Interviewer: The target is the bacterial phosphonate C-P lyase system protein PhnH: MKFVKQGFNDPIHDAQNVFRFILNAMSMPSSLQTMPSELSFGQANAATTQILLALTDSTTPIWISEAFKTDSELTQNLQFHANTPLATRQDKASFALLGGDQNADINEFCWGSAEYPETSTTLIIQVNSLSKGVELELSGPGIDGKALINVDGIHQSLLNQIMVISKSQPLGIDVLLTCENQLMALPRTTLIALANKEDSSCTLQ

The starting binder is a nanobody: QVQLVESGGGLVQAGGSLRLSCAASGFSVELFDMYWYRQAPGKEREWVAAISGGGGATEYADSVKGRFTISRDNAKNTVYLQMNSLKPEDTAVYYCYVEITLHYWGQGTQVTVSA

Backbone model:
């Protein structure tokens, strides 16, 4: 018993509905999607919880950062509701979950291969805010020109690694940023730069 | 629901041409990288061609470069593979592929190139 909670009320319909929000985020990388449920397991926020319930199953091992490994509510409910195995190695993970204060060498995850493209890892990062913090400039598919976003509570080394994923196309890792019930996607095709680099400020004033 | 449906395969003599189509639904083909793969009997699946989201830059495996052309029609939400100068070693099931957090494959279409 311990920590088993209610999952989706209608697992098939709710999973399909959650997938539409994920698809919208991936189609419009600068957009902020408010996920339909407040359901959360342990330290996984509502957006993360819904993503895991909708996208993972017994065939999609998940690697979780150290902070989540001691979260019995998260791991028990994920196993109970989705039958999702924990990956002990990064190179065997279909999904990875990190807290924003956590770092990992994302080169150790699966970036896919020409022979087995379905082996790439989707990275889920829980952040402190999607409306404050470091300002990033996004461009690429699904973005008209350029768009500005803000992220607070992501480890600097992890952010630096994410900013160069697009250079490895067609191989790569898709990133899902979550905060509470909000989701923003950074697909592998999205170009990411620091917005404030032009704030050397008064050269034109 | 994301769906990919391939068509246009068939039997063709060496030196001939075929055009494969991948009709997509549930997403816009112009937003994501789209791929063609193929798998011959007893062989591992291999990448053939890609077209990038946005600008439509194309890439090809060395074995098909100069003979195959990937393209898309955004209005029809369809990706194409024009295959010219076909060889018996091009015989395979051809698959359309896109990744949007999940991995989406079409059902495949058989191409058979007779000597």
């Amino acid at each position: 018993m311990k920590f088993v909670k209610q999952g989706f009320n209608d697992p098939i319909h709710d999973a399909q509905n959650v997938f539409r929000f994920i698809l919208n985020a991936m189609s419009m990388p600068s957009s902020l999607q408010t996920m339909p449920s407040e359901l959360s397991f342990g330290q996984a926020n509502a957006a993360t919880t819904q993503i895991l319930l909708a996208l993972t199953d017994s065939t999609t091992p998940i690697w979780i950062s150290e902070a989540f490994k001691t979260d019995s509510e998260l791991t028990q409910n994920l196993q109970f509701h989705a039958n999702t195995p924990l990956a002990t190695r990064q190179d065997k993970a279909s999904f990875a979950l990190l807290g924003g204060d956590q770092n990992a060498d994302i080169n150790e995850f699966c970036w896919g291969s020409a022979e087995y493209p379905e082996t790439s890892t989707t990275l889920i990062i829980q952040v402190n805010s999607l409306s404050k913090g470091v300002e990033l400039e996004l461009s690429g598919p699904g973005i008209d020109g350029k768009a500005l976003i803000n992220v607070d509570g992501i480890h600097q080394s992890l952010l630096n690694q994410i900013m160069v994923i697009s250079k490895s196309q067609p191989l790569g890792i898709d990133v899902l940023l979550t905060c509470e019930n909000q989701l923003m996607a950074l697909p592998r095709t999205t170009l990411i730069a620091l917005a404030n680099k032009e704030d050397s400020s008064c050269t034109l004033q | 629901q994301v769906q990919l449906v391939e068509s246009g395969g068939g039997l063709v003599q060496a030196g001939g041409s075929l055009r494969l189509s991948c009709a997509a639904s549930g997403f816009s083909v112009e937003l994501f990288d789209m791929y063609w793969y193929r798998q011959a009997p007893g062989k591992e699946r291999e990448w053939v061609a890609a077209i990038s989201g946005g600008g439509g830059a194309t890439e090809y495996a060395d074995s098909v470069k100069g003979r195959f052309t990937i393209s898309r029609d955004n209005a029809k939400n369809t990706v194409y593979l024009q295959m010219n100068s076909l060889k018996p070693e091009d015989t395979a099931v051809y698959y359309c592929y896109v990744e949007i957090t999940l991995h989406y494959w079409g059902q495949g279409t058989q191409v058979t190139v007779s000597a």

Where do they meet?

Designer: With each chain numbered sequentially, the target offers a hydrophobic helical patch (Phe19, Ile22, Leu23, Met26, Leu55), a stretch from Ala114 to Glu118, and loops bearing Pro141, Pro170, Asp174 and Arg188. The binder's CDR3 covers much of the patch, while its framework meets that stretch. All structures and outcomes here are computed predictions, not measurements.

Interviewer: What does the first step, F32Y+Y97F in CDR1 and CDR3, do?

Designer: It greatly underperforms the starting sequence in silico. Binder Phe32 originally rests on target Met26, and Tyr97 hydrogen-bonds to the backbone of target Pro117. The mutations add a hydroxyl at a greasy contact and remove one from a polar contact. Either could hurt, but the variant has no reliable placement to inspect.

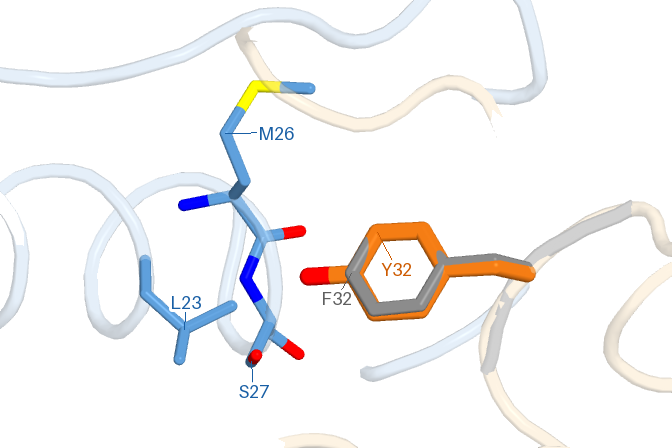
F32Y overlaid on the earlier pose near target Leu23, Met26 and Ser27, with the old side chain gray, the new orange and the target's residues blue. In every panel, a dashed line is a polar contact in that particular model; a bond that most other predictions lack is treated as absent in the text.

Interviewer: What about E99W in CDR3?

Designer: Predicted binding is improved, and this becomes the parent sequence for the next step. Binder Glu99 hydrogen-bonds to target Ser120 and pairs with Arg188, but also sits near the negative Asp174. Tryptophan lies against target Glu118 instead. Relief from repulsion and a broad packing surface may outweigh the lost polar bonds and binder Tyr37's lost contact with target Pro117.

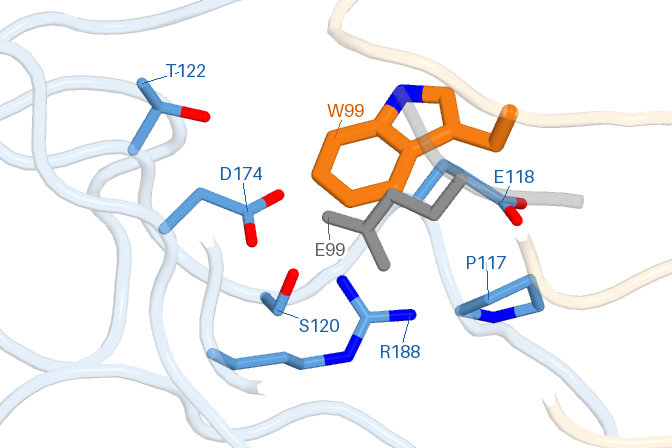
E99W with target Glu118, Ser120, Asp174 and Arg188.

Interviewer: And W99Y at the same position?

Designer: The modelled interaction gets weaker, so tryptophan stays. Both rings meet target Glu118. The smaller one may cover less surface, though the contacts don't settle it.

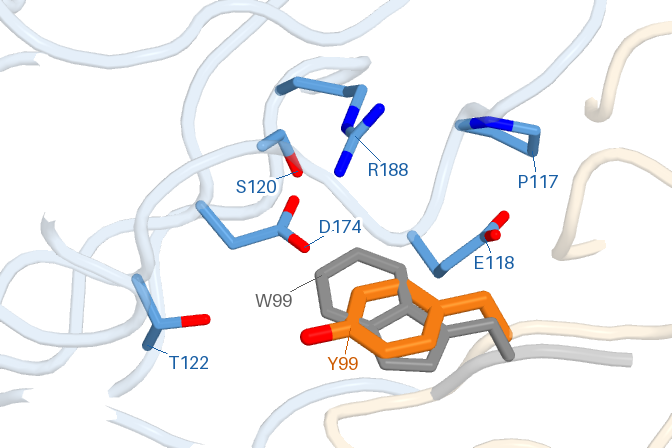
W99Y beside target Pro117 and Glu118.

Interviewer: How does Y97E+L102K in CDR3 fare?

Designer: It is a large predicted loss. Binder Leu102 nestles against target Phe19 and Leu55, whereas lysine only grazes Leu55. Position 97 makes marginal contact before and after. Losing hydrophobic packing is a plausible cause, but two new charges arrive together.

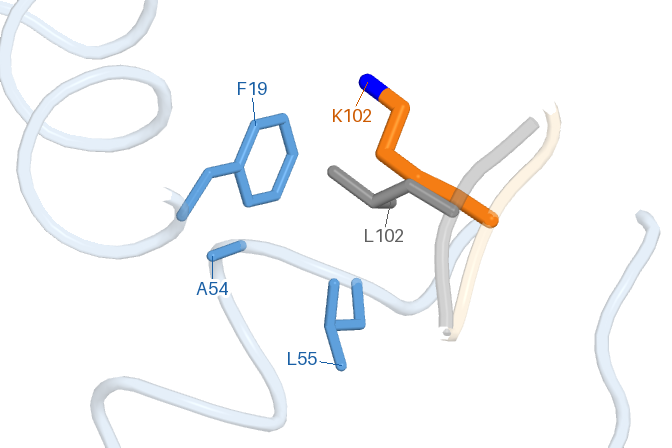
L102K near target Phe19, Ala54 and Leu55.

Interviewer: What happens with L31R+G54A, in CDR1 and CDR2?

Designer: Predicted binding is sharply reduced. Binder Leu31 sits against target Ser27 and Pro141, and Gly54 just brushes that proline. A long charged side chain or an added methyl might fit poorly there, but the variant's placement is too uncertain to tell.

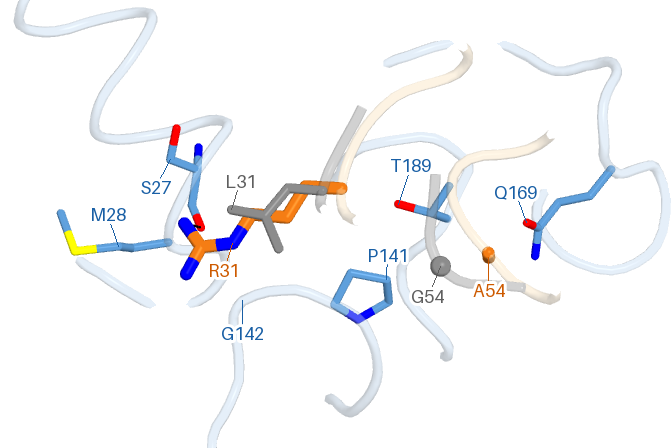
L31R+G54A with target Ser27, Pro141 and Gly142.

Interviewer: And Y35M in CDR1?

Designer: That mutation is predicted to be harmful. Methionine keeps tyrosine's contact with target Pro117, so the contacts leave the decline unexplained.

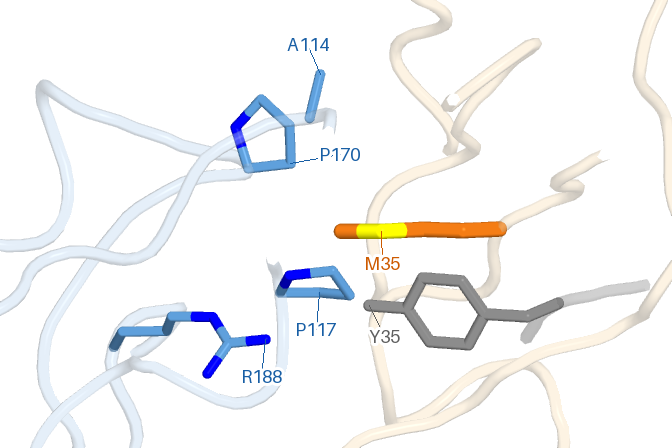
Y35M near target Ala114, Pro117 and Pro170.

Interviewer: What about Y35I?

Designer: Predicted binding is essentially unchanged, and the parent sequence keeps Tyr35. Isoleucine also meets target Pro117, so an aromatic ring seems dispensable. Perhaps rings and branched side chains hold this contact better than flexible methionine.

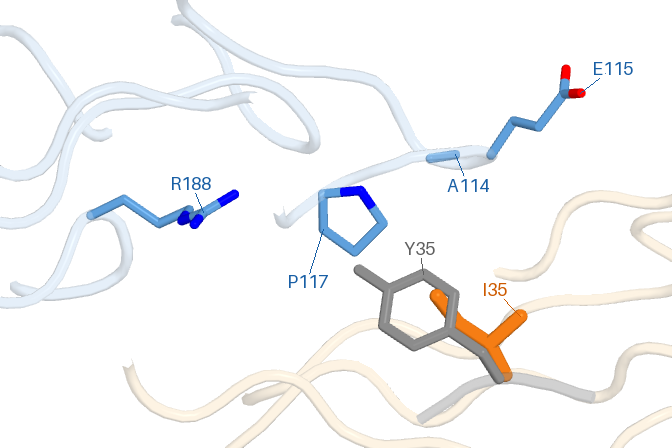
Y35I near target Ala114, Glu115 and Pro117.

Interviewer: What comes of F32E+Y104F, in CDR1 and CDR3?

Designer: The modelled interaction gets much weaker. In the parent sequence, Phe32 covers target Leu23, Met26 and Ser27, while Tyr104 hardly reaches target Phe19. A carboxylate probably suits that largely hydrophobic surface poorly, but with paired mutations and no dependable pose, this remains an inference.

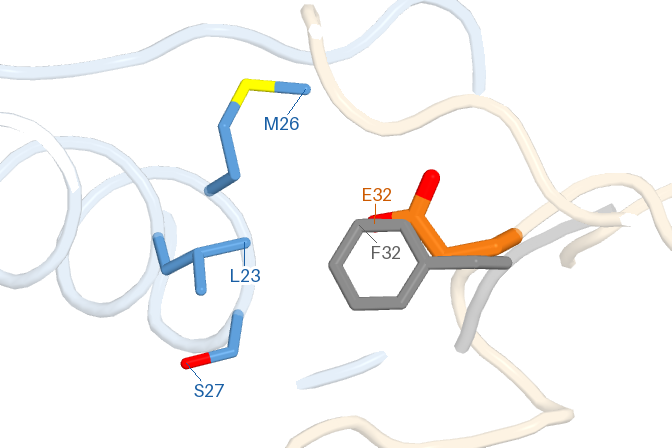
F32E beside target Leu23, Met26 and Ser27.

Interviewer: And the CDR3 pair I100P+T101Q?

Designer: It underperforms by a wide margin in silico. Binder Ile100 lies on target Leu23 and Met26, and Thr101 on target Ile22 and Leu55. Proline restricts the backbone and glutamine brings a longer polar group to a greasy patch. Either might disrupt the loop's fit, and no convincing bound arrangement emerges.

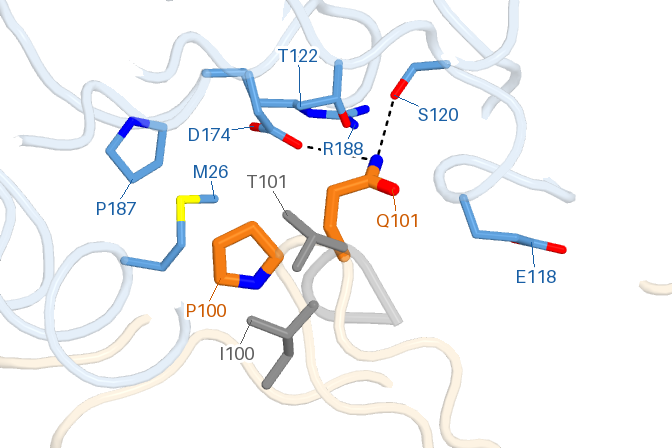
I100P+T101Q with target Met26, Thr122 and Asp174.

Interviewer: How about W99Y+T101I in the same loop?

Designer: This step outperforms the parent sequence in silico and replaces it. Binder Ile101 keeps target Ile22, gives up Leu55 and reaches Met26, Thr122, Asp174 and Leu176. Tyr99 touches target Pro117 as well as Glu118. Elsewhere, binder Val2 meets target Leu23, and binder Tyr37 and Trp47 settle against target Tyr116, with Trp47 leaving Ala114.

Since W99Y alone is a predicted loss, the credit goes to T101I, at least alongside Tyr99. The larger nonpolar side chain probably fills space that threonine leaves open.

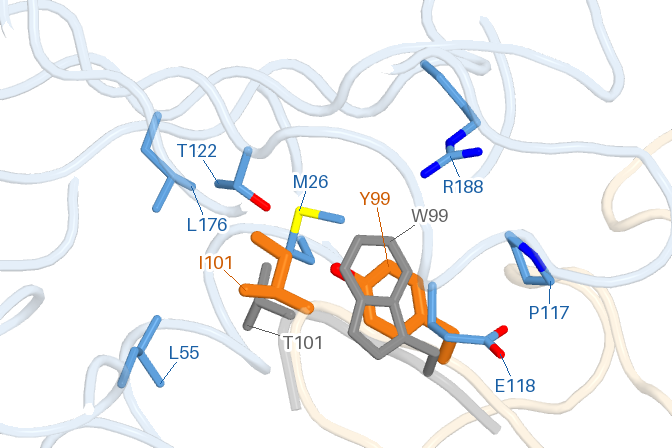
W99Y+T101I with target Met26, Pro117, Glu118, Thr122 and Leu176.

Interviewer: What does L31I+S52R do, in CDR1 and CDR2?

Designer: The modelled interaction gets stronger, and both mutations carry forward. Binder Ile31 retains target Pro141 and trades Ser27 for Gly142. Ser52 has no consistent partner, but arginine is long enough to lie against target Pro170 and hydrogen-bond to the backbone of Ala114. The backbone of binder Trp47 also gains a hydrogen bond to target Tyr116. This step doesn't separate the two mutations' contributions.

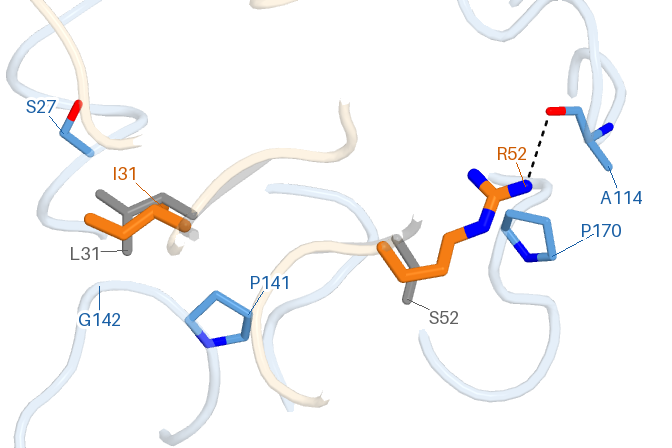
L31I+S52R with target Ala114, Pro141, Gly142 and Pro170.

Interviewer: And G26S+L102R, in CDR1 and CDR3?

Designer: The pair is predicted to be harmless, with no clear gain, and the parent sequence stands. Binder position 26 skims target Leu23 either way. Arg102 preserves contact with target Phe19 and Leu55, presumably through its hydrocarbon stem. Binder Tyr97 gains a hydrogen bond to target Glu118 while Ile101 loses target Leu176, changes that may offset each other.

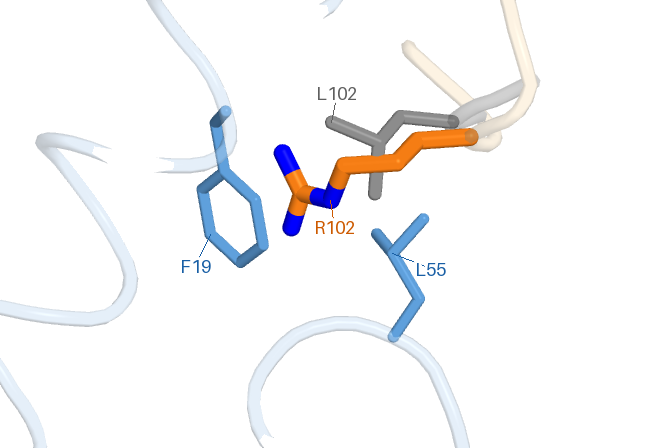
L102R beside target Phe19 and Leu55.

Interviewer: What about Y35L+R52L, in CDR1 and CDR2?

Designer: A large predicted loss follows. Binder Leu35 keeps target Pro117 and adds Glu115, and binder Glu59 picks up target Ala114. Leu52 still touches target Pro170, but its side chain cannot hydrogen-bond to Ala114. Binder Trp47 also loses both its packing and its bond with target Tyr116. Those losses may explain the result, though neither mutation is isolated.

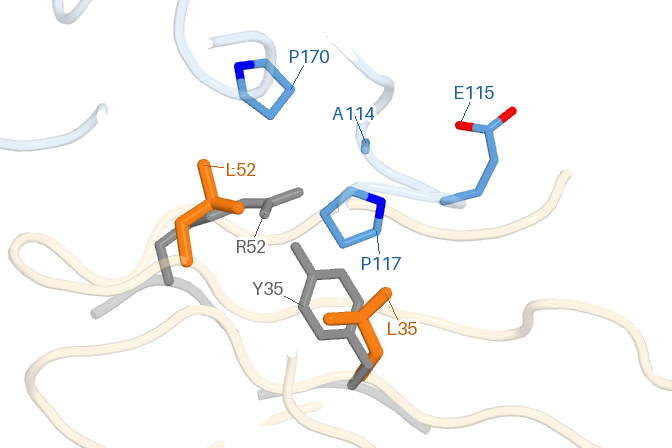
Y35L+R52L with target Ala114, Glu115, Pro117 and Pro170.

Interviewer: How does R52E+Y99R, in CDR2 and CDR3, compare?

Designer: Predicted binding is reduced. Binder Arg99 exchanges ring packing on target Pro117 and Glu118 for a salt bridge with Asp174 and hydrogen bonds to Ser120 and the backbones of Thr121 and Gly172, but it approaches the positive Arg188. Binder Glu52 loses arginine's contacts and merely grazes target Gln169. Despite some new contacts elsewhere, binder Tyr37 and Trp47 both let go of target Tyr116. The added polar bonds apparently don't cover these costs.

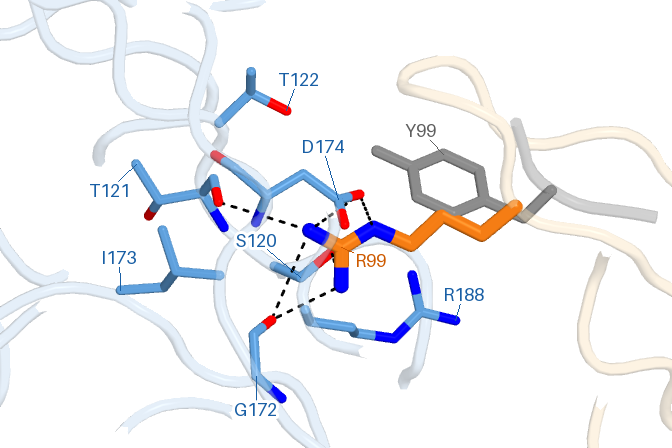
Y99R among target Ser120, Thr121, Gly172, Asp174 and Arg188.

Interviewer: And I100W in CDR3?

Designer: It is predicted to be very harmful. Tryptophan keeps target Leu23 and Met26 and adds Phe19 and Ile22, but the binder shifts. Its Ile31 leaves target Pro141 and Gly142 for Ser27, its Tyr35 loses target Pro117, and its Glu44 nears the like-charged target Glu115. The bulky ring seems to gain local contact at the expense of the overall fit.

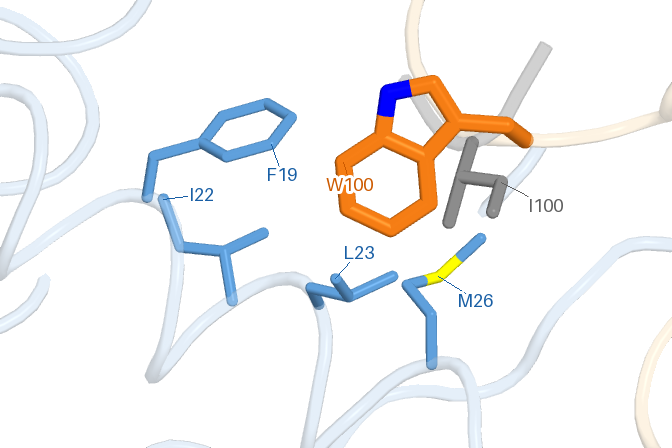
I100W with target Phe19, Ile22, Leu23 and Met26.

Interviewer: What does R52N in CDR2 do?

Designer: It underperforms in silico. The shorter asparagine holds neither target Ala114 nor Pro170, and binder Trp47 loses its backbone bond to target Tyr116. That bond disappears in every variant replacing Arg52, suggesting that arginine's reach also steadies the neighbouring framework contact.

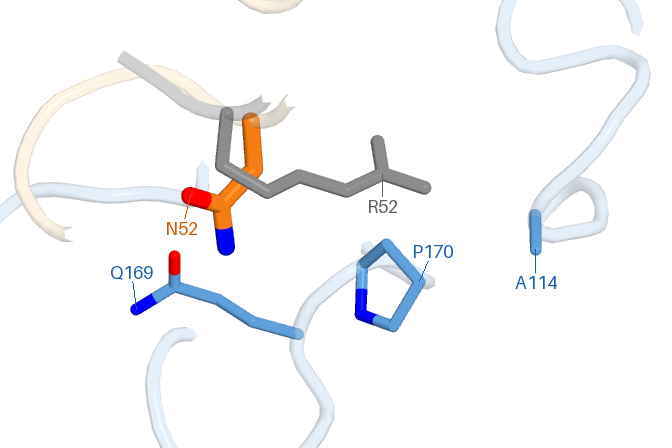
R52N near target Ala114, Gln169 and Pro170.

Interviewer: Which design comes out best overall?

Designer: The one carrying L31I+S52R+E99Y+T101I. Its predicted binding is greatly improved over the start, and its interface is modelled with confidence: QVQLVESGGGLVQAGGSLRLSCAASGFSVEIFDMYWYRQAPGKEREWVAAIRGGGGATEYADSVKGRFTISRDNAKNTVYLQMNSLKPEDTAVYYCYVYIILHYWGQGTQVTVSA

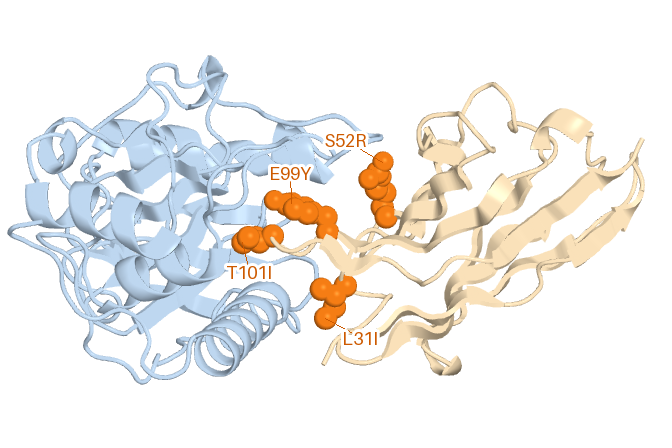
The whole final complex, with the target pale blue, the binder pale orange and the side chains that differ from the start as orange spheres.

Interviewer: So what does this target want from a binder?

Designer: The predictions favor hydrophobic coverage of the helical patch by binder Phe32, Ile100, Ile101 and Leu102, with isoleucine preferred over threonine at 101. They also favor a long hydrogen-bond donor, Arg52, reaching the backbone of target Ala114, while binder Tyr37 and Trp47 hold target Tyr116. An aromatic ring at binder position 99 suits the surface around target Glu118, and Ile31 fits against target Pro141 and Gly142. Binder position 35 accepts tyrosine or isoleucine, and 102 appears to tolerate arginine when its packing survives.

They disfavor tryptophan at 100, methionine at 35 and asparagine at 52. On the less certain evidence of paired mutations, they also disfavor charge at 31, added polarity at 32, leucine or glutamate at 52, replacing Tyr97, lysine at 102, and proline with glutamine at 100 and 101. Extra contacts seem to help only when the rest of the interface stays seated.